Engineer: How does a nanobody grip a surface where hydrophobic side chains sit among polar groups and exposed backbone? That is the problem posed by this DUF3168 domain-containing protein from Thermoactinomycetaceae.

The target sequence: MINIKPIVYQALGNNQALISIVGDRIDYLKSSSNDLPRITFFEVNNVDGDYVDDQAQSGRVSVQVSIWCGDATHLTPIIQEVNNTMKEIGFYRTSSVDLYENDTQIYHKALRYSAKFNL

The starting nanobody, our first parent: QVQLQESGGGLVQAGGSLRLSCAASGSTENLKAMGWYRQAPGKQRELVAHSAKLGIELYADSVKGRFTISRDNAKNTVYLQMNSLKPEDTAVYYCNAQLEESDDDFVHYWGQGTQVTVSS

Predicted starting complex, target first:
């Protein structure tokens, strides 16, 4: 089992174009601030695949990266840089979902990524 | 299929240094990145350092300034120079190789691991 928090956190924080937009507002699981735009990420699924004598032969890890924005026009550049970053660390995008939080009038873009880890 | 062979682990006193090597062999034509992860007993395997073919280097916060990743692309080999070692660095260190199987799919391969033990 891999802990994806460090690789995702370091990769997102190393992207200067992304940091110029979101600053240091990149958090695992839960935002430390309500300021926008901001990014959270978390592990969706981290399961071992094939087994031989109770030993895993492969595994798949899925990660969600959530982008929170007050203005939808700022989403595109953030999405582009997140996609570029996740690809660089070997995760491909499996889905993209637009959400809107009516109470706070905040746009939420949920991006999901997956990577396979073979023996 | 890619095979990864680590070497260079061992026992060292705190403050010491070690250099790890990992050579990739097999079907390496789509090798995009190599890196090092570590796993202490009872913990998940986690990033130490990552080096992409275009020269981008990432480090875990706990090792920045002490560890240096480097690559020899001609030999498909990645190195980890570990200086100022601490007991907290004790773990099995695994080489990781990232290959692109198609435009939209990536696969990571692991080595068998090499033990690093730092005594106080």
């Amino acid at each position: 089992m891999i802990n994806i928090k460090p690789i995702v956190y370091q990769a997102l924080g190393n992207n200067q174009a992304l940091i110029s937009i979101v600053g240091d507002r990149i958090d695992y699981l839960k935002s430390s601030s309500n300021d926008l735009p901001r990014i959270t990420f978390f592990e969706v699924n981290n399961v071992d695949g094939d087994y031989v004598d109770d030993q895993a032969q492969s595994g798949r890890v899925s990660v969600q990266v959530s982008i929170w924005c007050g203005d939808a026009t700022h989403l595109t550049p953030i999405i582009q840089e997140v996609n570029n970053t996740m690809k660089e660390i070997g995760f491909y995008r499996t889905s993209s979902v637009d959400l809107y939080e009516n109470d706070t009038q905040i746009y939420h873009k949920a991006l999901r990524y997956s990577a396979k880890f073979n023996l | 299929q890619v095979q990864l062979q680590e070497s260079g682990g061992g026992l060292v006193q705190a403050g010491g240094s070690l250099r790890l090597s990992c050579a990739a062999s097999g079907s390496t034509e789509n090798l995009k990145a190599m890196g090092w992860y570590r796993q202490a007993p009872g913990k998940q395997r986690e990033l130490v350092a990552h080096s992409a073919k275009l020269g981008i280097e990432l480090y875990a916060d706990s090792v920045k300034g002490r560890f240096t990743i480097s690559r020899d692309n001609a030999k498909n080999t990645v190195y980890l120079q570990m200086n100022s070692l601490k007991p907290e660095d004790t773990a099995v260190y695994y080489c990781n190789a990232q290959l692109e199987e198609s435009d939209d799919d990536f696969v990571h391969y692991w080595g068998q691991g090499t033990q690093v033990t730092v005594s106080s």

Analyst: It has to cover the greasy parts without stranding hydrogen-bonding groups, across helices, loops and strands. All structures and binding effects here are computed, not measured. Numbering is sequential along each chain, not an antibody scheme.

Engineer: The first step is D105N/F106P, in the binder's CDR3. What happens?

Analyst: It ranks far worse, with no reliable pose. F106 lay against target K87, G90 and Y92, while D105 only grazed Y92. Proline removes the aromatic ring and the backbone NH, and asparagine removes a charge, but their effects can't be separated.

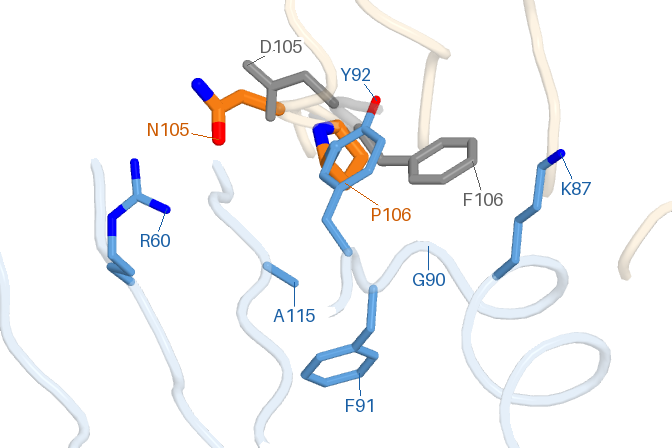
D105N/F106P near target R60, K87 and Y92, with old side chains gray, new ones orange and target residues blue. Each close-up shows one of several predicted models, with close polar atoms joined by dashes; only those that persist from model to model count as bonds in the text.

Engineer: What about A52Y, in CDR2?

Analyst: Predicted affinity is much lower, and the docking becomes uncertain. The alanine just brushes target E88, so there may be little room for a ring.

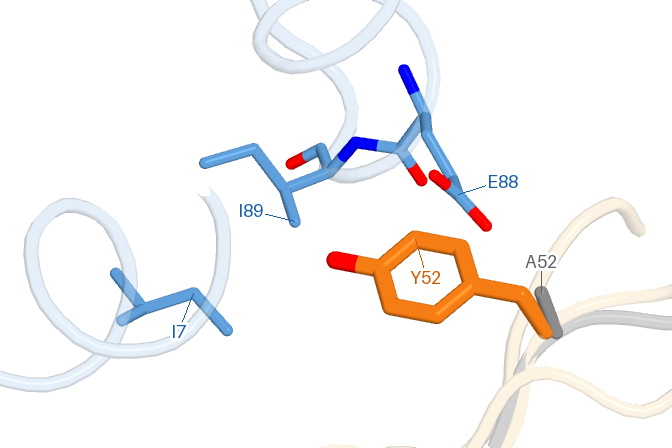
A52Y laid onto the parent's pose, near target I7, E88 and I89.

Engineer: And V107D, in CDR3?

Analyst: It underperforms badly in silico, with no dependable pose. Valine rests on target N118. Aspartate may be costly to shield from water, and is less suited to an extended backbone.

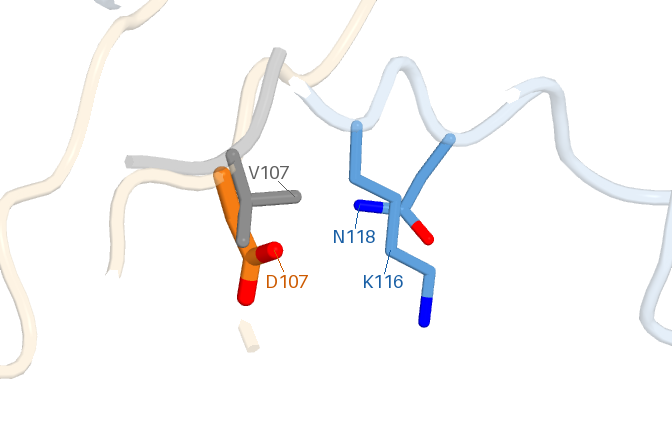
V107D beside target K116 and N118.

Engineer: Next door, H108D?

Analyst: That is predicted to be very harmful, leaving the placement in doubt. H108 hydrogen-bonds to the backbone of target I89 and G90, touches F117, and pairs backbone to backbone with K116 and N118. A carboxylate probably cannot replace histidine as a donor to carbonyls.

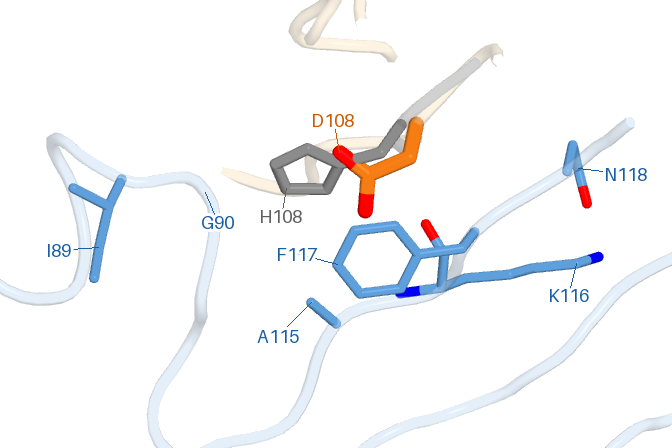
H108D laid onto the parent's pose, near target I89, G90 and F117.

Engineer: How does F106W fare?

Analyst: Far worse, and no convincing complex emerges. Aromatic character alone seems insufficient: phenylalanine's spot against target K87, G90 and Y92 may not accept the larger indole.

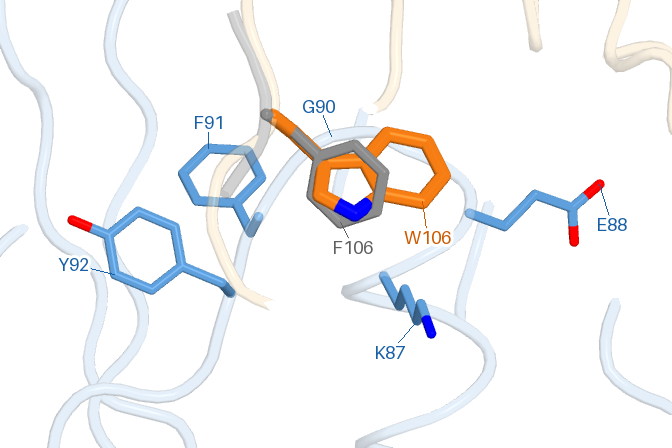
F106W among target K87, G90 and Y92.

Engineer: Then D104L, also in CDR3?

Analyst: It is predicted to bind much more weakly, without a settled pose. Aspartate hardly reaches target Y92, so the contacts don't explain the loss.

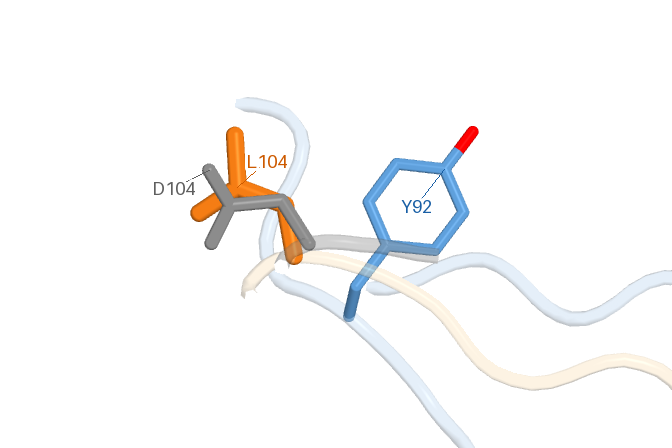
D104L laid onto the parent's pose, near target Y92.

Engineer: What does I56L/D104S do, across CDR2 and CDR3?

Analyst: It ranks better and becomes the parent. L56 keeps isoleucine's contact with target E88 and adds N14, while S104 settles against Y92. Binder F106 also gains a backbone hydrogen bond to target K116, which binder V107 now touches. A differently branched side chain and a smaller one may both ease the fit, but neither can be credited alone.

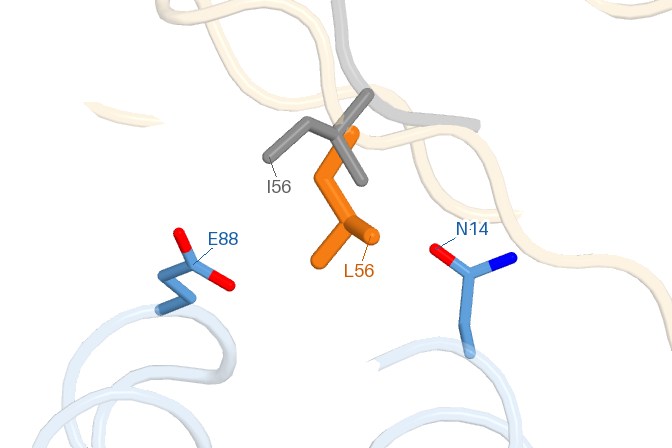
I56L beside target N14 and E88.

Engineer: The following step is E100R, in CDR3.

Analyst: Predicted affinity is lower. Glutamate had no stable contact, arginine only skims target K87, and binder H50 loses target I7. Arginine near lysine could be unfavorable, but that is tentative.

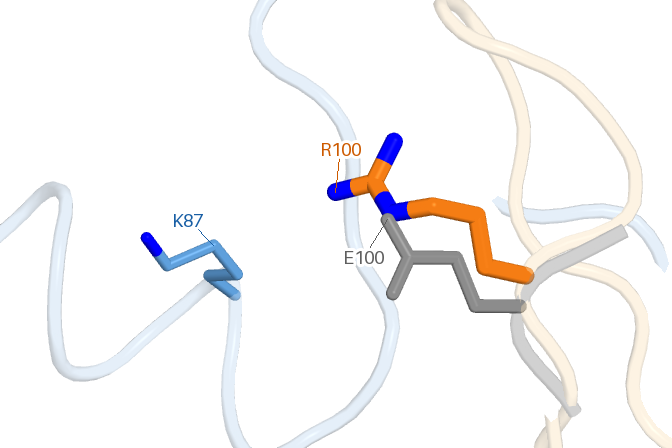
E100R near target K87.

Engineer: And L54S, in CDR2?

Analyst: This outperforms the parent in silico and is carried forward. Leucine had no lasting partner, whereas serine hydrogen-bonds to target E88. A hydroxyl suits a carboxylate, so the gain plausibly comes from trading idle hydrophobic surface for a polar bond.

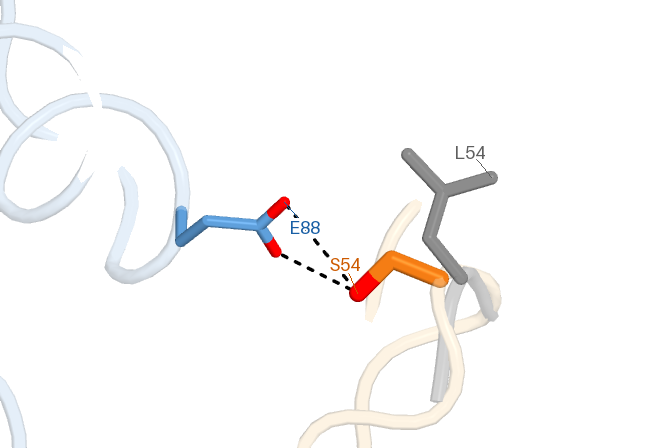
L54S beside target E88.

Engineer: Further along CDR2, L58M?

Analyst: It ranks far worse. Leucine covers target Q10, A11 and N14; methionine keeps the first two but swaps N14 for I89. Binder L47 loses target P6, H50 loses I7, and K64 loses its hydrogen bond to Q10. The longer, flexible chain seems to unsettle the fit along this helix.

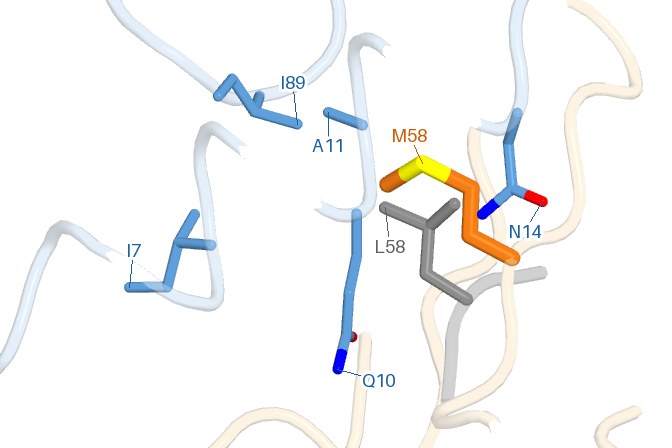
L58M among target Q10, A11, N14 and I89.

Engineer: What comes of H108I?

Analyst: The replacement is predicted to be harmful. Isoleucine preserves the backbone pairing and F117 contact, but cannot make histidine's hydrogen bond to target G90. Binder Q98 shifts its bond from the target's E88 backbone to K87's, D105 loses a salt bridge to target R60, and F106 loses its bond to K116. As with aspartate, a missing side-chain donor is a plausible cause.

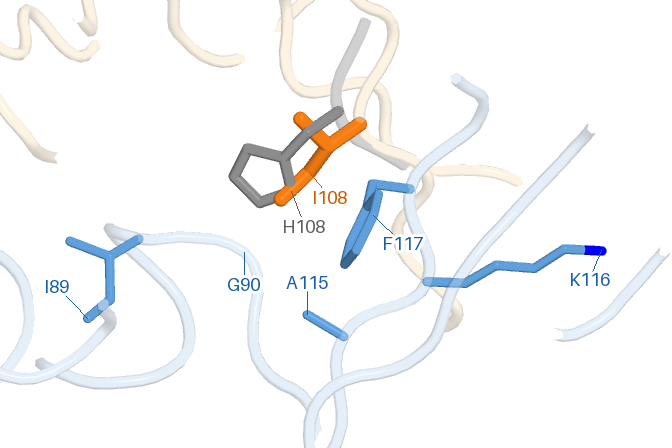
H108I near target G90, K116 and F117.

Engineer: How about Q98V, early in CDR3?

Analyst: It is predicted to bind more tightly, making it the new parent. Yet glutamine hydrogen-bonded to the backbone of target E88 and G90 and lay against I89 and G90, while valine merely grazes G90. The contacts don't account for the gain; perhaps a compact, β-branched residue supports the loop.

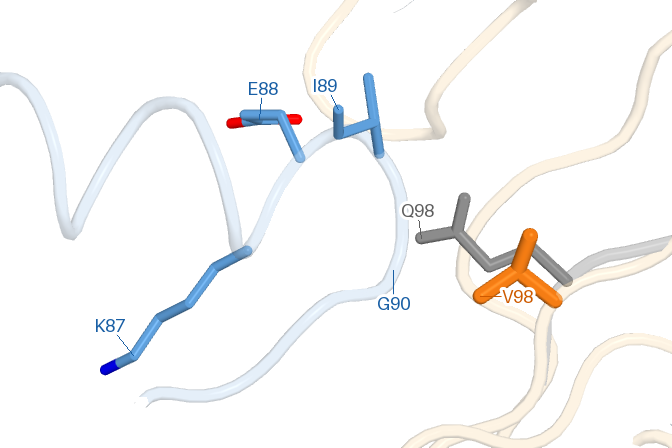
Q98V near target E88, I89 and G90.

Engineer: What does A52Y do on this parent?

Analyst: It ranks worse. Tyrosine goes beyond alanine's faint touch to lean on target E88 and I89, but binder H50 loses I7, I89 and a hydrogen bond to the E88 backbone. The ring appears to crowd out a useful neighbor, consistent with its earlier result.

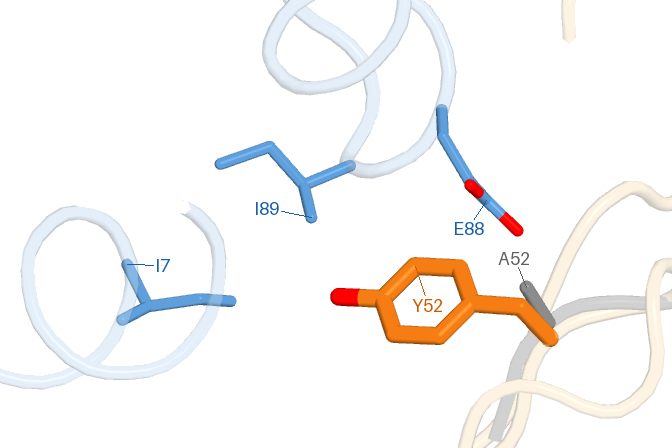
A52Y near target I7, E88 and I89.

Engineer: And Y59I, at the end of CDR2?

Analyst: It underperforms in silico. Tyrosine scarcely met target Q10, and isoleucine's backbone now hydrogen-bonds to it. However, binder L47 and K64 both lose Q10, and D105 loses target Y92. The new bond apparently doesn't repay those losses.

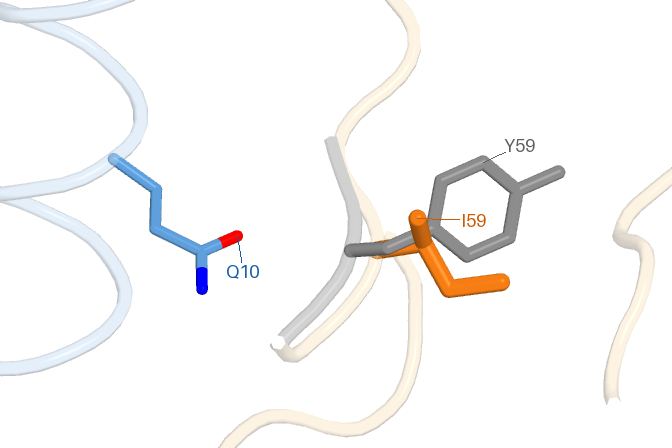
Y59I beside target Q10.

Engineer: Take L56W/D105P.

Analyst: Predicted affinity is much lower. Tryptophan keeps target E88 but trades N14 for A11 and I89. Proline still touches target Y92 but forfeits aspartate's salt bridge to R60. Binder Y37 and D61 gain contacts with target I7 and Q10, respectively, while L47 loses P6 and Q10, and H50 loses I7. Bulk, lost charge or both could be responsible.

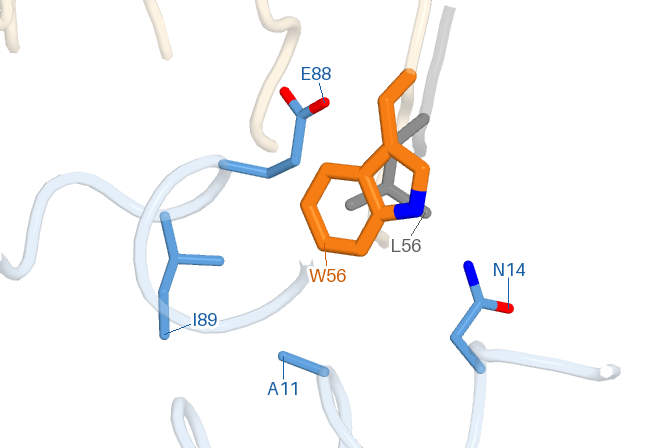
L56W among target A11, N14, E88 and I89.

Engineer: What about E100R/V107F?

Analyst: The pair is predicted to be harmless, ranking about level, and the parent stays. Neither residue at 100 holds a steady contact. F107 extends valine's contact with target K116 to S58, F117 and N118. Binder H108 gains packing against target G90 and W110 engages N118, but Y109 loses N118 and D105 loses Y92. Phenylalanine might offset a cost from arginine, though that step used an earlier parent.

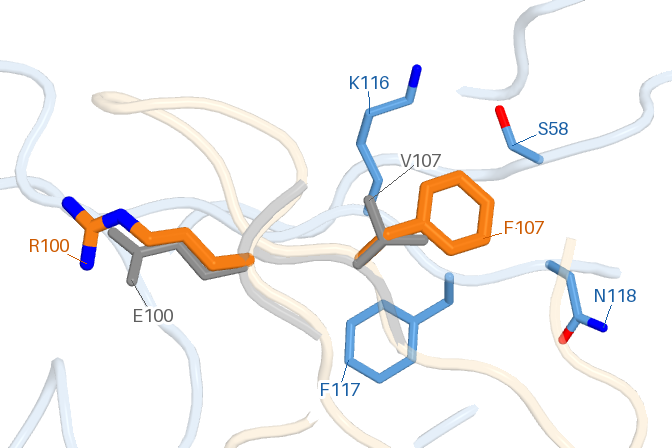
V107F/E100R, with target S58, K116, F117 and N118.

Engineer: Where does that leave the design?

Analyst: The best carries L54S/I56L/Q98V/D104S. It ranks far better than the start, with a confidently predicted interface.

Its sequence: QVQLQESGGGLVQAGGSLRLSCAASGSTENLKAMGWYRQAPGKQRELVAHSAKSGLELYADSVKGRFTISRDNAKNTVYLQMNSLKPEDTAVYYCNAVLEESDSDFVHYWGQGTQVTVSS

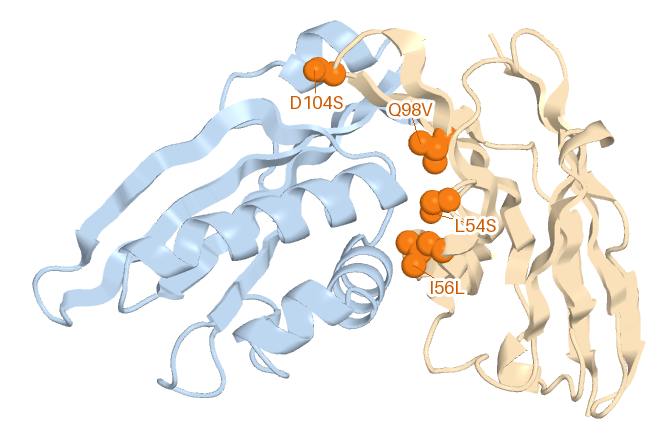
The final complex, target pale blue and binder pale orange, with changed side chains as orange spheres.

Engineer: So what does this target want from a binder?

Analyst: The predictions favor a broad grip that includes the framework. Binder Y37, Q44, R45 and W110 hold the target's N-terminus, L47, H50 and L58 cover the adjoining helix, and D61 and K64 hydrogen-bond to target Q10. CDR3 pairs its backbone with target K116 and N118.

On the binder, they favor phenylalanine at 106, histidine's donor at 108, leucine at 58, a small residue at 52, serine at 54 facing target E88, and valine at 98. Leucine at 56 and serine at 104 are supported as a pair, and aspartate at 105 complements target R60. They disfavor aspartate at 107 or 108, leucine at 104, isoleucine at 59, and larger or longer side chains at 52, 58 and 106. Above all, avoid new contacts that cost L47, H50 or K64 their hold on the target's helix.